The surface this nanobody covers is a mixed one: an exposed strand flanked by helices and loops, where greasy and aromatic side chains sit beside both basic and acidic ones. It belongs to a DUF2255 family protein from Actinomycetes. No laboratory measurements went into what follows; the structures and the effects on binding are all computational predictions.

Target sequence: MTDWNEADLNRIGAAEELDLESERGDGTLRAPVTMWVVRAGDRLYVRSVKGTDGPWYRGTRSRHQGRVRAGGVRADVTFHDAAPNEYADVDAAYRTKYGRYPSIVEHVLTEQARASTLRLEPR
Starting nanobody sequence: QVQLVESGGGSVQAGGSLRLSCAASGSTLSTYTVAWFRQAPGKGREGVAVILFETYYADAVKGRFTISQDNAKNTLYLQMNSLKPEDTAMYYCAASDSQALGRALFNPANMHYWGQGTQVTVSS

Predicted starting complex, target first:
Amino acid sequence: MTDWNEADLNRIGAAEELDLESERGDGTLRAPVTMWVVRAGDRLYVRSVKGTDGPWYRGTRSRHQGRVRAGGVRADVTFHDAAPNEYADVDAAYRTKYGRYPSIVEHVLTEQARASTLRLEPR
Amino acid sequence: QVQLVESGGGSVQAGGSLRLSCAASGSTLSTYTVAWFRQAPGKGREGVAVILFETYYADAVKGRFTISQDNAKNTLYLQMNSLKPEDTAMYYCAASDSQALGRALFNPANMHYWGQGTQVTVSS
């Protein structure tokens, strides 16, 4: 398991948006998809507002690996499914970071969106 | 993936109306952010209207254009009223998997799928 360094946690966690590229089965990267990102503790998370049916989320299922860019940081990552016991901390992080945007908060806190919660692990 | 085909363009006098359609196939439009962009000769593509949770419009078209979506027909629409000569452009249907707000929604680089476009010409 590889942990984020504090500088990368701060930069990515403070970035308004993150670009995610998932790997295809042959290891090539899909086109970048822009999304919201949150920091909870020493971990970084993303969700699909379209849940597990979302095309980018389904793309992560091929290899569970890819690349992210946010806040001037580029990192190769593994996508880990968050356990349901992590959802409350992730919910709180979204409320804190995006609270001034009710539309974002409303759509990332649905049961459907929660089920798509991925933890980003640097590799 | 999703294929997009625009229709409904044409020539109209200033003050007139047109309704553009964008038929989608290969995937369900409701799983994407969907948009209309336009490109006048010699200019870049600019965002016109976007649907993500709610509708967003470029200032130049606000109050005159209405974006809407019929999920049963898998079709995106742009109702254009009170047309002006400066609305003359090639109009493109676009779709994206991206989740963004504000100016990022109107960035053509964030769109993953594009139609071939339909021409709108507004004469004085």

Binder residues are numbered sequentially along the chain. In the starting model, three binder loops met the target. In CDR1, Y32 lay against the target's P55. In CDR2, F53 covered W36, V49, S103 and H107. CDR3 did most of the work: D97, S98 and Q99 ran along the strand from V33 to W36 and its surroundings, L101 sat on Y101 and I104, and H112 reached P32 and V33.

The first design combined Y32W and D97N. Y32 touched P55, while D97 packed against V33, P55 and W56 and hydrogen-bonded to the backbone of W56. The grip of the Y32W/D97N variant on the target was predicted to loosen, so the start remained the current lead. W32 still covered P55, but N97 lost its contacts with W56. Losing the acid's charge may have weakened that polar contact, though the pair was not separated.

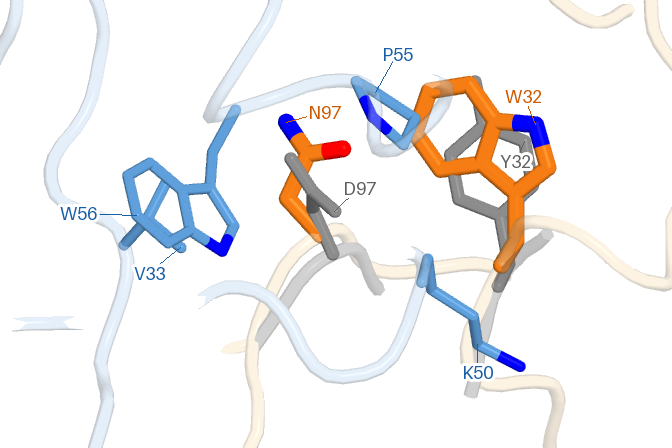
Y32W and D97N near the target's V33, K50, P55 and W56, with the old side chains gray, the new ones orange and the target's residues blue. Each close-up shows one of several predicted models, with close polar atoms joined by dashes; the text goes by what most predictions agree on, which may be fewer bonds.

Next came S30V with L101E. S30 made little contact beyond grazing K50, and L101 packed on the target's Y101 and I104. With S30V and L101E made, binding was predicted to be much poorer, and neither was kept. E101 still lay against Y101 and I104, but F53 and Q99 both lost W36. A likely problem is a negative charge placed on a greasy patch with the target's acidic E17 nearby.

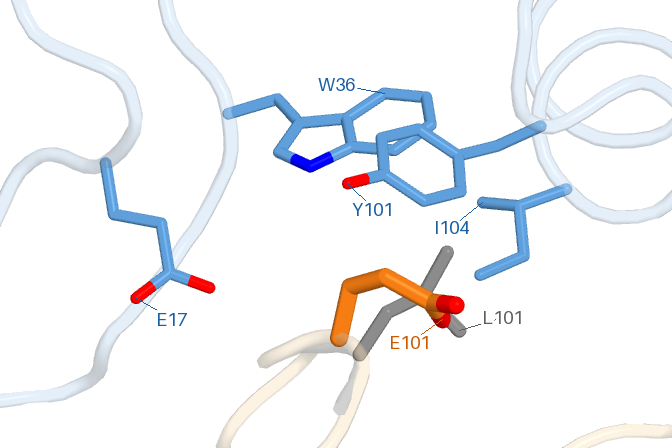
L101E beside the target's E17, W36, Y101 and I104.

The following design paired T31I with N110Y. T31 only grazed K50 and P55, and N110 only grazed T34. With both made, binding of this binder to the target would probably be improved, by the model's estimate, and the two replacements were carried forward. I31 now packed on P55, and Y110 packed on T34 and hydrogen-bonded to E17. Greasy I31 plausibly suits the proline, but the two effects cannot be told apart here.

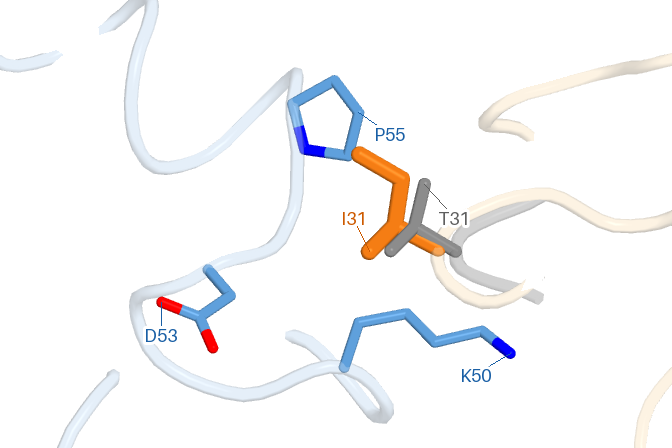
T31I beside the target's K50, D53 and P55.

L52I and F53M were then tried on the current lead. L52 grazed W36 and K50; F53 packed on W36, V49, S103 and H107. The predicted affinity of this variant, set against the running best, came out about even, and the lead stayed as it was. M53 kept W36, S103 and H107 but gave up V49, while the neighboring E54 gained a hydrogen bond to S103. One flexible, greasy side chain had largely stood in for another.

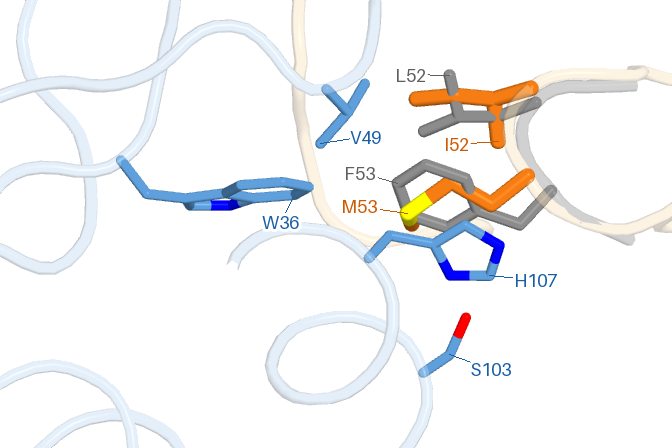
L52I and F53M near the target's W36, V49, S103 and H107.

Another design joined Y32D to D97Y, returning to the P55 contact and to the acid beside V33, P55 and W56. The predicted grip of this variant loosened badly, and it was dropped. D32 formed a salt bridge with K50, yet the whole binder shifted: Y97 moved onto A31 and V33, I31 came off P55, and F53 came off W36. Swapping a small acid for a bulky aromatic at 97 may have forced the shift, though Y32D could have contributed.

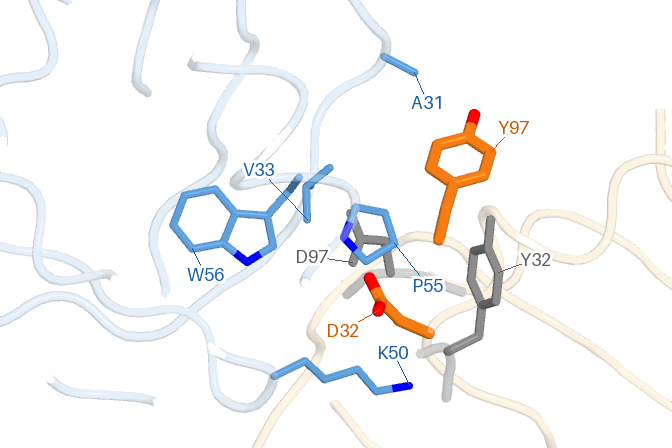
Y32D and D97Y near the target's A31, V33, K50, P55 and W56.

F53V was tested alone, at the CDR2 position resting on W36, V49, S103 and H107. With F53V made, binding to the target was predicted to be better, and V53 joined the current lead. The smaller side chain kept all four contacts, while E54 now packed on S103 and Q99 on S48. A compact greasy residue seems to fit here, perhaps by letting its neighbors settle closer.

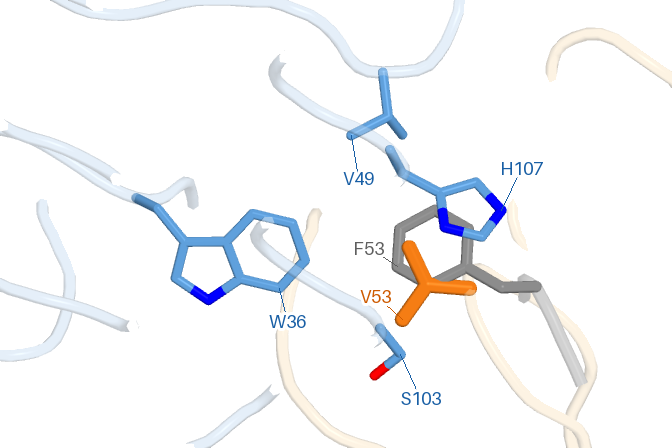
F53V near the target's W36, V49, S103 and H107.

Q99E came together with Y110N, which restored the starting residue at 110. Q99 paired backbone to backbone with T34, packed on M35, W36, S48 and V49, and hydrogen-bonded to the backbones of R47 and V49. Y110 packed on T34 and hydrogen-bonded to E17. With both made, binding would probably be improved, the model suggested, and both became part of the lead. E99 kept the T34 pairing and the bond to V49's backbone, and added hydrogen bonds to S48 and W56. An acid probably suits these polar partners, but Y110N may also have mattered.

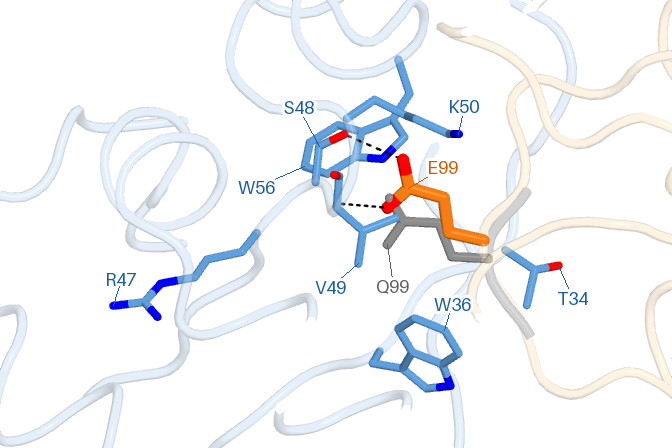
Q99E among the target's T34, W36, R47, S48, V49, K50 and W56.

I31E and E99I were made together, altering the P55 contact and the newly placed acid. The predicted affinity of this variant, set against the running best, came out far behind, so the lead was unchanged. E31 left P55, and I99 lost the bonds to S48 and W56, packing on W36, V49 and I104 in a shifted pose. A greasy side chain cannot replace the acid's hydrogen bonds, which may explain part of the loss.

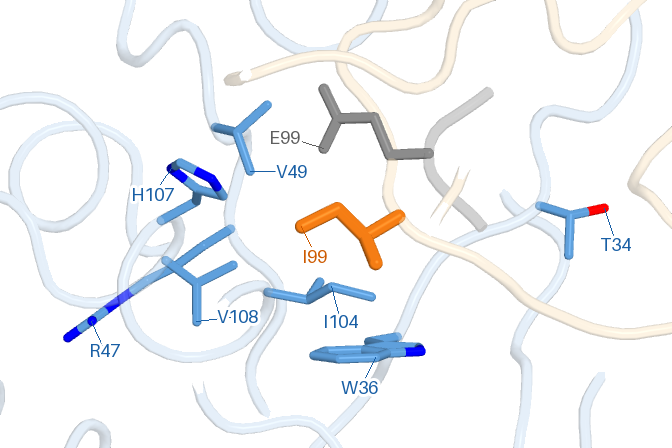
E99I near the target's T34, W36, R47, V49, I104, H107 and V108.

Then I31G was joined to S98N. I31 packed on P55; S98 packed on T34 and hydrogen-bonded to its backbone. The grip of this variant was predicted to loosen severely, and neither replacement was retained. N98 actually gained contacts, packing on V33 and hydrogen-bonding to T34's side chain as well as its backbone. G31, with no side chain, only grazed P55, and V53 lost W36 and S103. The missing greasy contact is a plausible culprit, though S98N was not tested apart.

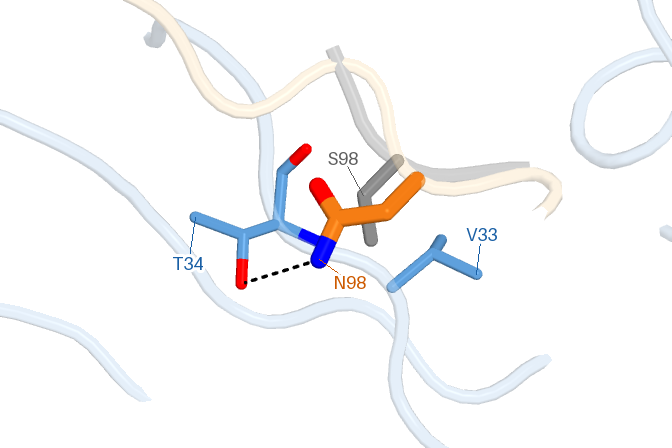
S98N near the target's V33 and T34.

I31D and E99L revisited the same P55 contact and the same acid beside S48 and W56. With these made, binding was predicted to be much poorer, and the lead stood. The model gave no reliable placement for this complex, so there are no new contacts to read. Leucine's inability to hydrogen-bond through its side chain may have hurt, as may a charge in place of I31.

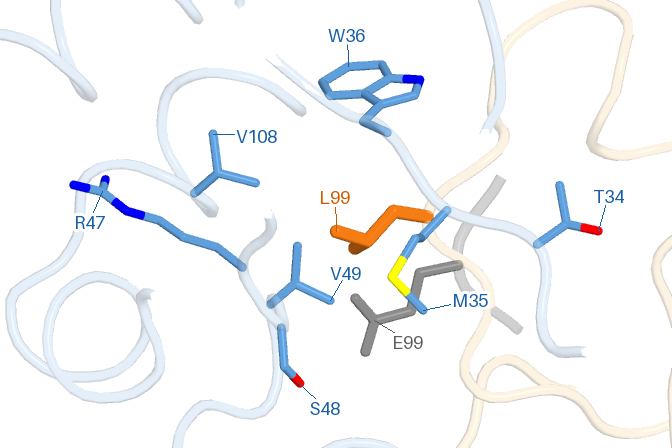
E99L near the target's T34, M35, W36, R47, S48, V49 and V108.

S30R was a single replacement at a residue whose backbone hydrogen-bonded to K50. With it made, binding would probably be left nearly untouched, according to the prediction, so the lead kept S30. R30 preserved that backbone bond and added a salt bridge with D53. The contacts do not show why this brought no gain; charge pairs at a surface often repay little, because both partners must give up water.

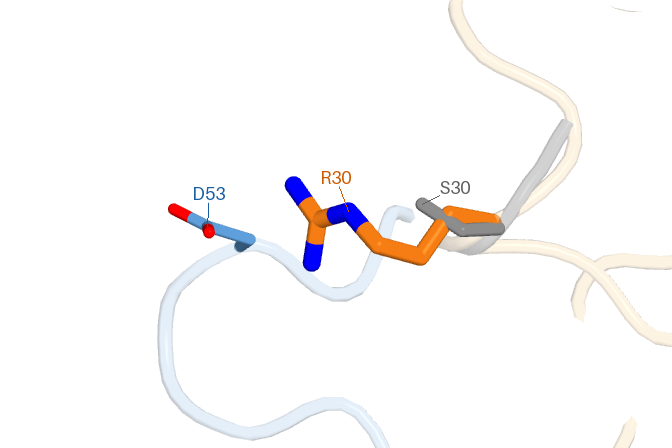
S30R beside the target's D53.

L101I, also alone, changed a residue that packed on E16, Y101 and I104 while its backbone hydrogen-bonded to E17. The predicted affinity, set against the running best, came out behind, and L101 stayed. I101 kept the backbone bond, Y101 and I104, but lost E16 and leaned on W36, while V53 lost W36. Since the two side chains are equally greasy, the difference in shape is the likelier cause.

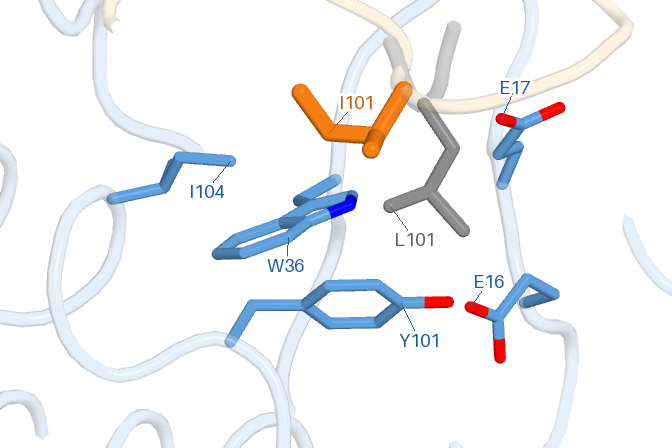
L101I near the target's E16, E17, W36, Y101 and I104.

E54T and L101T were tried as a pair. E54 packed on S103 and hydrogen-bonded to it, and L101 held the greasy contacts just described. The predicted grip of this variant loosened, and the lead did not change. T54 merely grazed S103. T101 gained a side-chain hydrogen bond to E17 but lost Y101 and I104. A smaller, more polar residue probably covers that patch less well, though E54T may share the blame.

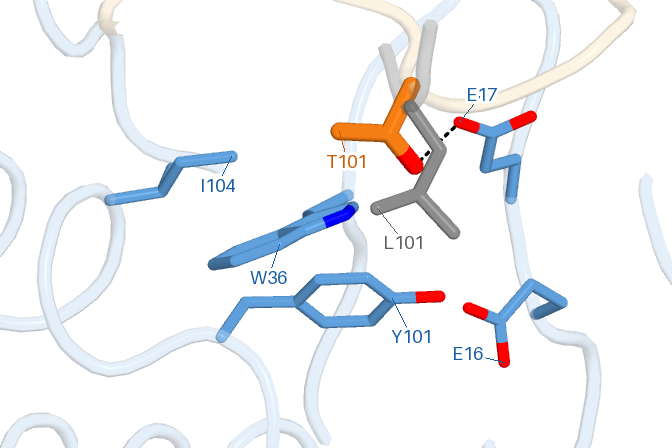
L101T near the target's E16, E17, W36, Y101 and I104.

D97R stood alone, replacing the acid that packed on V33 and P55. With it made, binding to the target was predicted to be much poorer, and D97 was kept. R97 still touched V33 and P55, but V53 came away from W36 and S103, and E54 no longer packed on S103. Reversing the charge and adding length probably disturbed the fit around it.

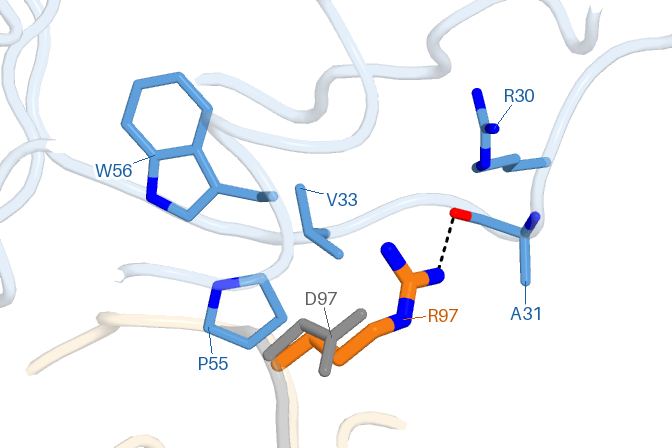
D97R near the target's R30, A31, V33, P55 and W56.

S30Y was combined with V53R. S30's backbone hydrogen-bonded to K50, and V53 packed on W36, V49, S103 and H107. With both made, binding would probably be badly compromised, in the model's view, and the lead held. Y30 kept the backbone bond. R53 hydrogen-bonded to V49's backbone but lost W36 and S103. A long, charged side chain is likely a poor match for this compact, partly greasy site, although S30Y was changed too.

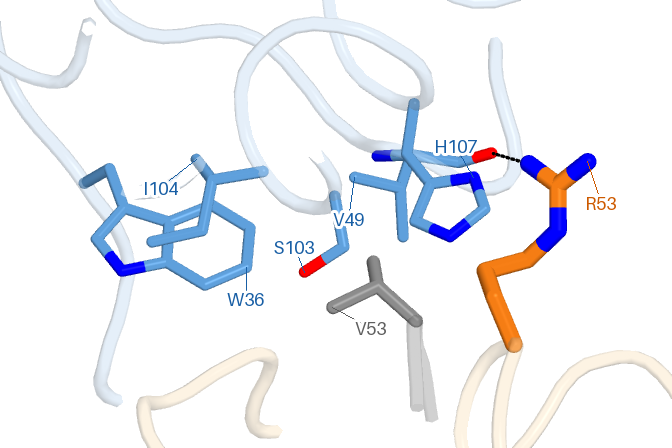
V53R near the target's W36, V49, S103, I104 and H107.

The overall best was therefore the design that emerged from Q99E with Y110N. It differs from the start by T31I, F53V and Q99E, and is predicted to bind far better.

Final nanobody sequence: QVQLVESGGGSVQAGGSLRLSCAASGSTLSIYTVAWFRQAPGKGREGVAVILVETYYADAVKGRFTISQDNAKNTLYLQMNSLKPEDTAMYYCAASDSEALGRALFNPANMHYWGQGTQVTVSS

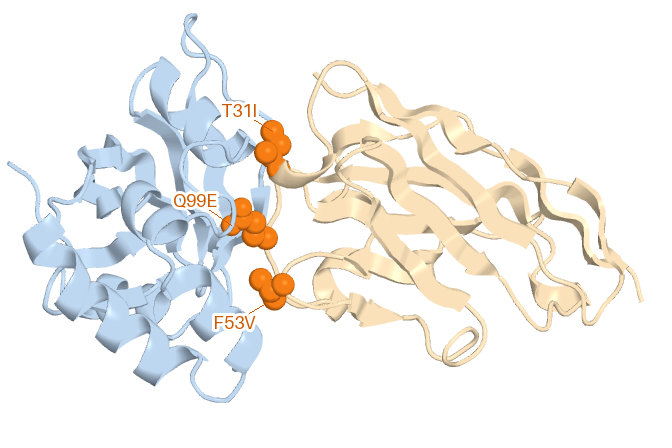
The whole final complex, target pale blue and binder pale orange, with the side chains that differ from the start as orange spheres.

Taken together, the predictions favor a binder that matches each part of this surface with its own chemistry. Position 53 wants a compact, greasy side chain over W36, V49, S103 and H107: valine did better than phenylalanine, methionine was roughly even with it, and arginine appeared in a much weaker pair. Position 101 favors leucine against Y101 and I104, since even isoleucine cost something; threonine and glutamate also fared worse, but in pairs.

Position 97 favors a small acid near V33 and P55. Arginine alone was strongly unfavorable, and the pairs carrying asparagine or tyrosine also lost ground. At 99, glutamate looks best placed to hydrogen-bond with S48 and W56, and greasy replacements are worth avoiding, though each was tested alongside a change at 31. There, isoleucine against P55 looks favorable, while glycine and acids appeared only in much weaker pairs.

Other positions give softer guidance. Y32 on P55 and E54 on S103 seem worth keeping, but neither was tested alone. Position 30 tolerated arginine without benefit, and 110 has no clear preference, as both of its changes came in improved pairs. The broader caution is that a new hydrogen bond or salt bridge did not reliably help when it came at the expense of a well-packed neighbor.